# Mutating a minibinder against a Clostridium DUF1659 protein

The target is a DUF1659 domain-containing protein from Clostridium.

Target sequence: MAVTTTLKSKTLAIEVEKGQDLAGDPIYAKKSFSGVKLTATDQAVYNVAEAIKTVLSGSTRDTYINEVEVVANV

Starting binder: SVYEKIDNWFYELISFLKRKDPSLAEMFILIAEIASPEGLKMIIDIAEMAVGSDPEGKKIIAKGKRVLAEYRKENQ

This is the structural model for those sequences.
């Protein structure tokens, strides 16, 4: 038996400006896009993220690929 | 099958976008390459932003939301 991990999901997230705090600094919120194929390459996801940014109304900051893995002793 | 309904809806969306803005149609082709069936919500959300207030586009989005509801019911 061994502890293993299995990729369960991928989510694309883009930080999008939603306003400013009391000091006038930008506040960002993640806009998440779940259901990315587990086999999608980083390049393909990046290309999609850049395309999505063209229809977003706010400025953007970082872009994330969030991966969830299941850990089990099998 | 619900998967056939997803495909038919996606082709309807692409056909509409090709008539209105071919660069948007190309964007959704890229999105579809990385989207699993669970990613149908992602496609609908982005498409809703892209179609804005266009009446034909709004009808297509509403249809997509119904297909999504059916998918989720079958995959609870």
């Amino acid at each position: 038996m061994a502890v293993t991990t299995t990729l369960k999901s991928k989510t694309l997230a883009i930080e999008v400006e939603k306003g400013q705090d009391l000091a006038g600094d930008p506040i960002y919120a993640k806009k998440s896009f779940s259901g990315v194929k587990l086999t999608a390459t980083d390049q393909a996801v990046y290309n999609v993220a850049e395309a999505i940014k063209t229809v977003l109304s706010g400025s953007t900051r970082d872009t994330y690929i969030n991966e969830v893995e299941v850990v089990a002793n099998v | 099958s619900v998967y056939e309904k997803i495909d038919n809806w996606f082709y309807e969306l692409i056909s509409f976008l090709k008539r209105k803005d071919p660069s948007l149609a190309e964007m959704f082709i890229l999105i579809a390459e990385i989207a699993s069936p669970e990613g149908l919500k992602m496609i609908i959300d982005i498409a809703e932003m892209a179609v804005g207030s266009d009446p034909e586009g709004k009808k297509i989005i509403a249809k997509g939301k119904r297909v999504l509801a059916e998918y989720r019911k079958e995959n609870q």

All structures and binding outcomes here are computer predictions, not measurements.

1. The first candidate puts leucine in place of both Glu33 and Met42 of the binder. Glu33, in helix 2, grazes the target's Lys37, while Met42, in helix 3, rests on the target's Phe33. If these mutations go ahead, the starting design is predicted to remain much the better binder. The model finds no reliable placement for the candidate, and either mutation could be responsible. Neither is kept.

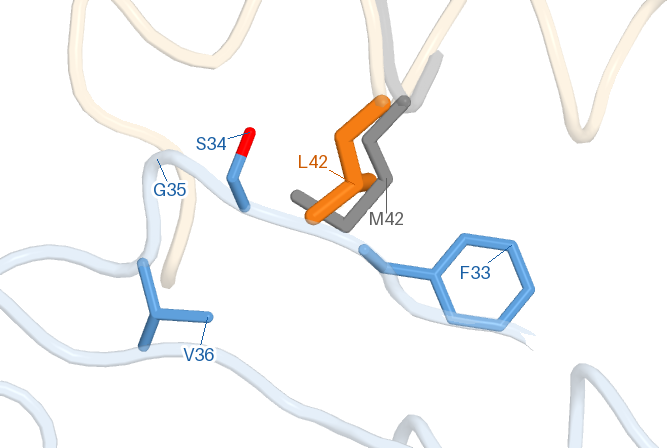
Leucine (orange) in place of binder Met42 (gray), with target residues Phe33 to Val36 (blue). Here and below, any dashes link polar atoms that lie close in one sampled model; the text counts only contacts that most of the models share.

2. Next comes leucine in place of Gly39, a binder loop residue that brushes the target's Ser34 and Gly35. The model reports severely impaired binding, so glycine stays. No dependable complex emerges, perhaps because the loop passes too close to the target to fit a side chain here.

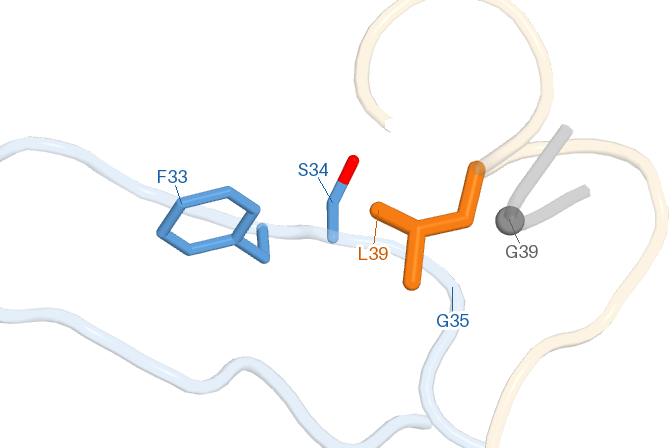
Leucine in place of binder Gly39, with target Phe33, Ser34 and Gly35.

3. In the same loop, glutamate goes in place of Ser36, which hydrogen-bonds to the backbone of target Gly35 through both its own backbone and its hydroxyl. According to the model, this likely has little effect on binding. Glutamate keeps the backbone bond and trades the hydroxyl bond for packing against target Gly35 and Lys37, plausibly an even exchange. Serine stays.

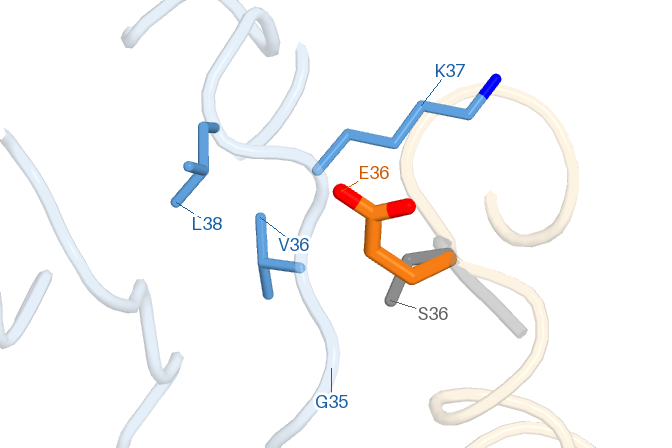
Glutamate in place of binder Ser36, with target Gly35, Val36 and Lys37.

4. This candidate has arginine in place of Ser36, the binder's hydrogen-bonding partner for target Gly35. With this mutation, the complex is predicted to form less readily. Arginine keeps the backbone bond and lies against target Gly35, Val36 and Lys37. Like glutamate it gives up the hydroxyl bond, but it also brings a positive charge near that lysine, which may explain the difference. It is dropped.

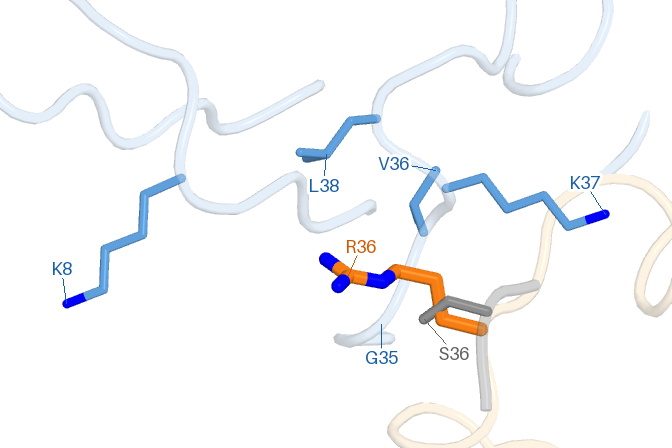
Arginine in place of binder Ser36, with target Lys8, Gly35, Val36 and Lys37.

5. Tyrosine goes in place of binder Met42, which sits against target Phe33. If the swap is made, the starting design is expected to be the better binder, so methionine stays. Tyrosine reaches target Phe33 and Ser34, but binder Met49 loses its contact with target Lys31. A rigid ring may shift helix 3 where a flexible methionine can adapt.

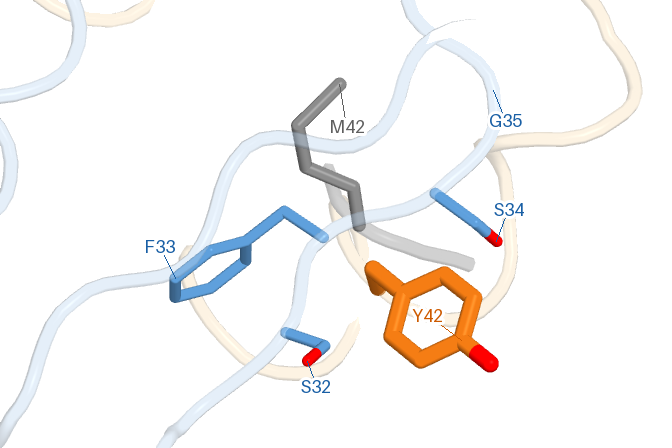
Tyrosine in place of binder Met42, with target residues Ser32 to Gly35.

6. Aspartate goes in place of Ile34 in binder helix 2. The isoleucine nestles among the target's Ala40, Ala44, Val45 and Val48 and shares a backbone hydrogen bond with its Lys37. The prediction is greatly impaired binding, with no trustworthy bound arrangement. Burying a charge among nonpolar side chains is probably too costly, and the mutation is discarded.

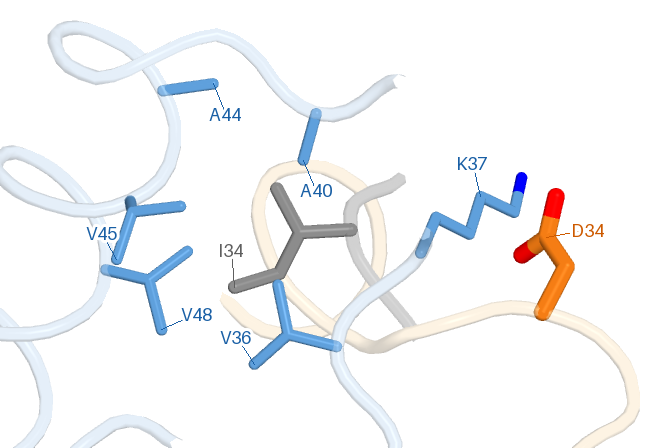
Aspartate in place of binder Ile34, overlaid on the earlier pose, with target Lys37, Ala40, Ala44, Val45 and Val48.

7. Now alanine goes in place of binder Ile34, facing the same alanines and valines of the target. By the model's account, this likely diminishes binding sharply, and again the binder cannot be placed reliably. Alanine is nonpolar but small, so the two substitutions together suggest that this patch needs hydrophobic bulk. Isoleucine stays.

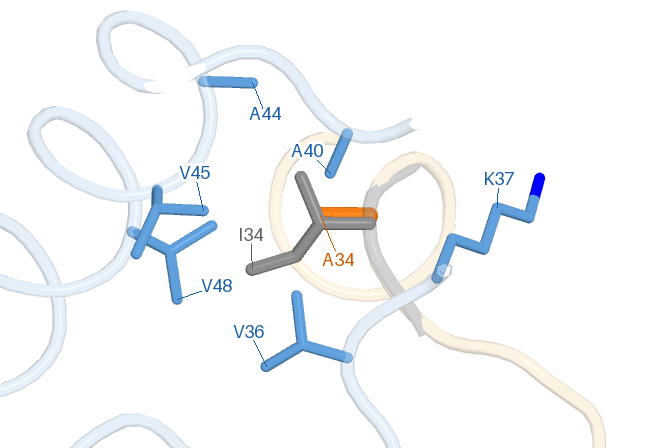
Alanine in place of binder Ile34, with target Ala40, Ala44, Val45 and Val48.

8. This candidate carries tyrosine in place of Leu30, a residue of binder helix 2 that only skims target Val48. With the mutation, the complex is predicted to form more readily. Tyrosine makes the same marginal contact, so the contacts do not explain the gain. The candidate becomes the best design so far.

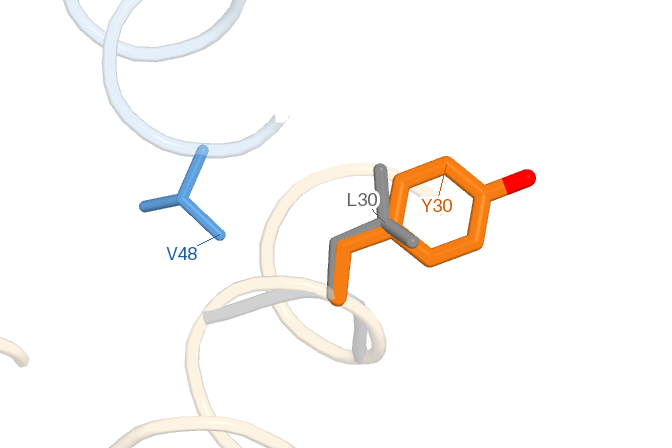
Tyrosine in place of binder Leu30, with target Val48.

9. The binder loop receives tryptophan in place of Ser36 and threonine in place of Gly39. The serine hydrogen-bonds to target Gly35, and the glycine lightly touches target Ser34 and Gly35. If both go ahead, the best design so far is expected to bind far better than the candidate. No convincing complex appears. Either larger side chain could crowd the loop, and both are dropped.

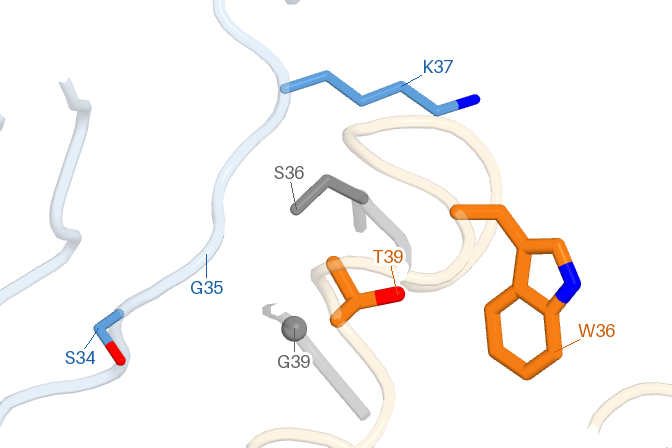
Tryptophan and threonine in place of binder Ser36 and Gly39, overlaid on the earlier pose, with target Ser34, Gly35 and Lys37.

10. Histidine goes in place of binder Gly39, beside target Ser34 and Gly35, and tryptophan in place of binder Met49, which leans from helix 3 onto target Lys31, Val55 and Leu56. The model reports heavily impaired binding and no reliable pose. Losing the glycine may be enough, as in candidate 2, so tryptophan's own effect is unknown. Neither is kept.

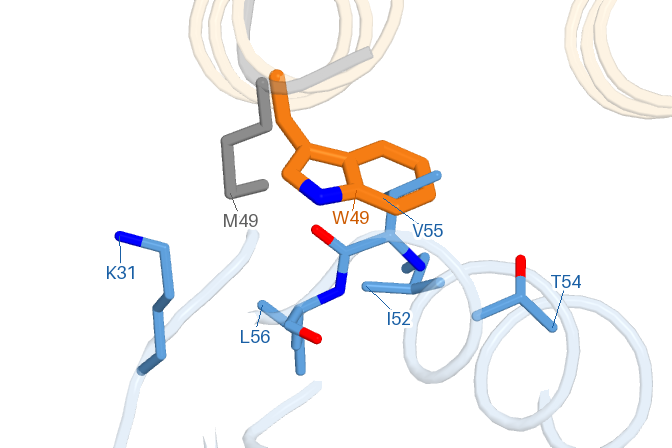
Tryptophan in place of binder Met49, overlaid on the earlier pose, with target Lys31, Val55 and Leu56.

11. Glycine in place of binder Ser36 removes the side chain that bonds to the backbone of target Gly35. The model suggests that this likely diminishes binding. Both hydrogen bonds disappear, leaving faint contact with target Gly35 and Lys37. Glutamate and arginine keep the backbone bond, so glycine may make the loop too flexible to hold it. Serine stays.

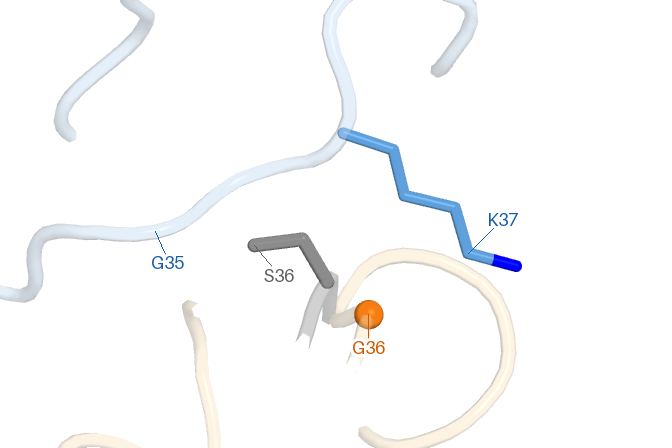
Glycine in place of binder Ser36, with target Gly35 and Lys37.

12. Leucine returns in place of binder Tyr30, which skims target Val48, and valine goes in place of Ile46 in binder helix 3, which presses on target Phe33 and Ile52. With these mutations, the complex is predicted to form more readily, and this becomes the best design so far. Both positions keep their partners. Since Val46 is now the only difference from the start, it accounts for the gain over that design. The shorter branched side chain may settle more comfortably, though the contacts do not show why.

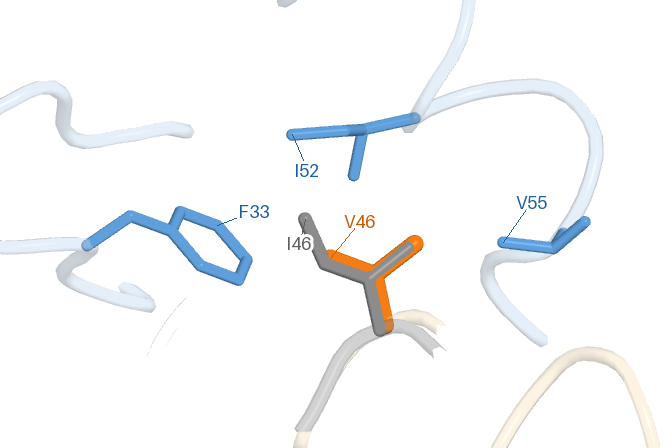
Valine in place of binder Ile46, with target Phe33, Ile52 and Val55.

13. The binder loop takes aspartate in place of Glu38 and serine in place of Gly39, both in glancing contact with target Ser34 and Gly35. If the pair goes ahead, the best design so far is predicted to remain far stronger. Serine gains a hydrogen bond to the backbone of target Gly35, but binder Glu33 loses its backbone bond to target Lys37. The loop may be displaced, although neither mutation is isolated. Both are discarded.

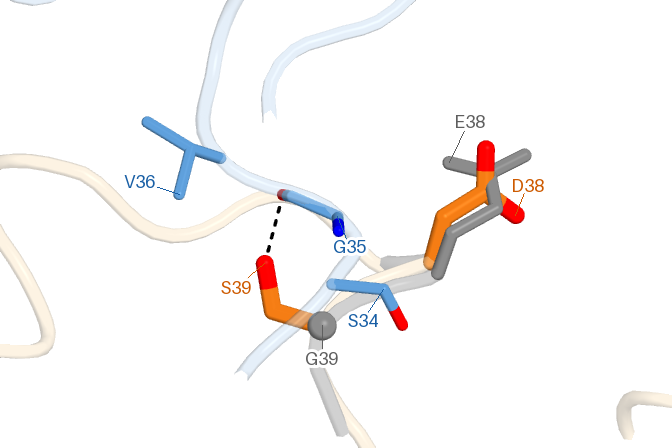
Aspartate and serine in place of binder Glu38 and Gly39, with target Ser34, Gly35 and Val36.

14. Leucine in place of binder Gly39, next to target Ser34 and Gly35, comes up again, now in the binder carrying Val46. The computed result is severely impaired binding, with no dependable pose. The repeat suggests that the loop needs glycine's small size or its unusual backbone freedom. Glycine stays.

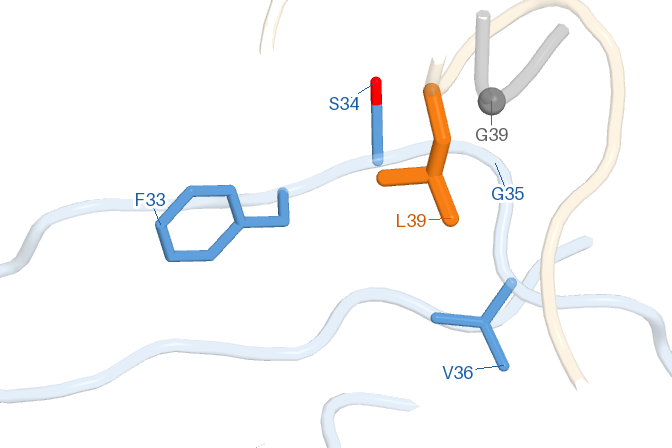
Leucine in place of binder Gly39, with target residues Phe33 to Val36.

15. Lysine goes in place of binder Glu33, which makes a backbone hydrogen bond to target Lys37. According to the model, this likely enhances binding, and the mutation is carried forward. The bond persists, as a backbone interaction can through a charge reversal. No new contact appears, so the gain is unexplained.

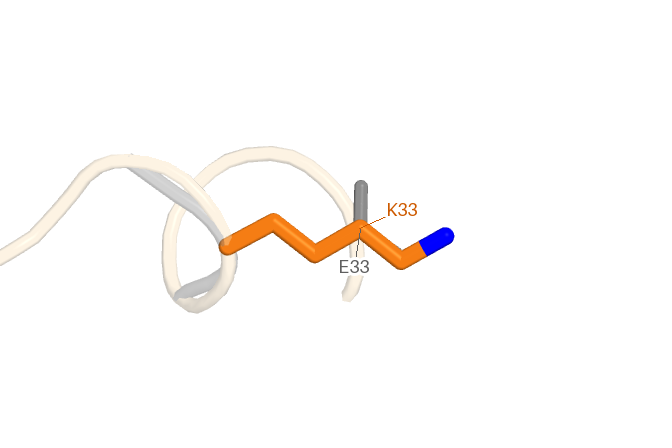
Lysine in place of binder Glu33, with no target residue near enough to be drawn.

16. Binder helix 3 receives glycine in place of Met42 and tyrosine in place of Met49. Both methionines lie against target Phe33, and Met49 also meets target Lys31 and Leu56. With these mutations, the complex is predicted to form far less readily. Glycine hardly reaches Phe33, tyrosine finds no steady partner, and the binder's Lys33 and Val46 lose their contacts with target Lys37 and Ile52, respectively. Lost packing or glycine's poor fit in a helix may unseat the binder. Neither mutation is kept.

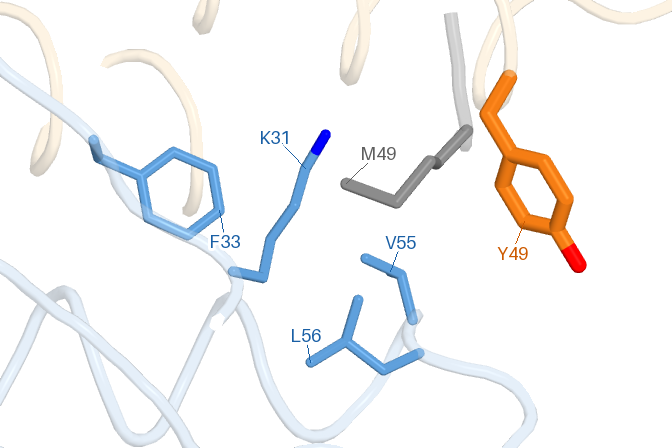
Tyrosine in place of binder Met49, with target Lys31, Phe33, Val55 and Leu56.

17. Glutamine goes in place of Ala35, a binder loop residue that grazes target Gly35 and Lys37. If it goes ahead, the best design so far is expected to be much the better binder. The candidate has no reliable placement, possibly because the longer side chain crowds the neighboring backbone hydrogen bonds. Alanine stays.

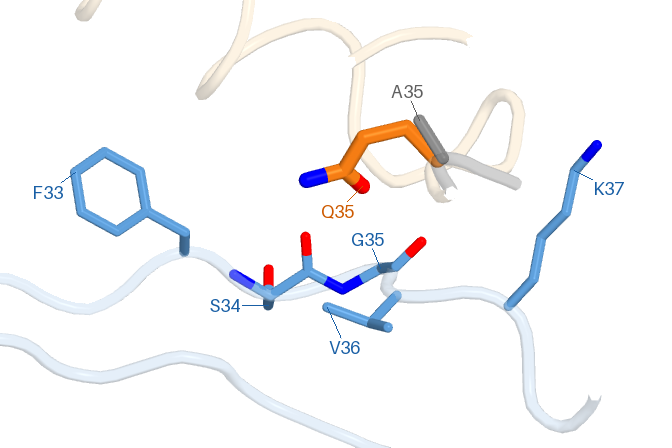
Glutamine in place of binder Ala35, with target residues Phe33 to Lys37.

The best design overall is candidate 15, with lysine in place of Glu33 and valine in place of Ile46. It is predicted to bind far better than the start, and its interface is modelled with confidence.

Final binder: SVYEKIDNWFYELISFLKRKDPSLAEMFILIAKIASPEGLKMIIDVAEMAVGSDPEGKKIIAKGKRVLAEYRKENQ

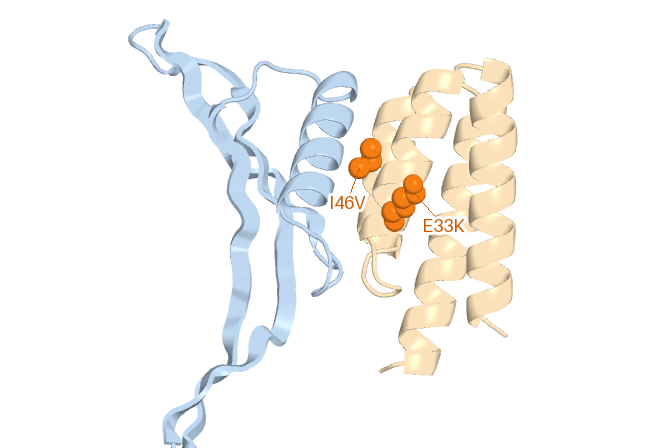
The final complex, with the target pale blue, the binder pale orange and the binder's Lys33 and Val46 side chains as orange spheres.

For this target, the predictions favor two hydrophobic helix faces joined by a compact loop. In binder helix 2, position 34 needs a bulky nonpolar side chain such as isoleucine against target Val36, Ala40, Ala44, Val45 and Val48, and lysine is preferred to glutamate at 33. Binder Met27 and Ile31, both untested, cover target Ala51, Val55 and Val48. In helix 3, the favored set is flexible methionines at 42 and 49 with valine at 46, all gathered around target Phe33.

The predictions also favor keeping the backbone hydrogen bonds to target Gly35 and Lys37, with a binder loop that has alanine at 35, serine or glutamate at 36 and glycine at 39. They argue against a small or charged residue at 34, added bulk at 35 or 39, arginine or glycine at 36, and tyrosine at 42, even where the replacement makes a new contact.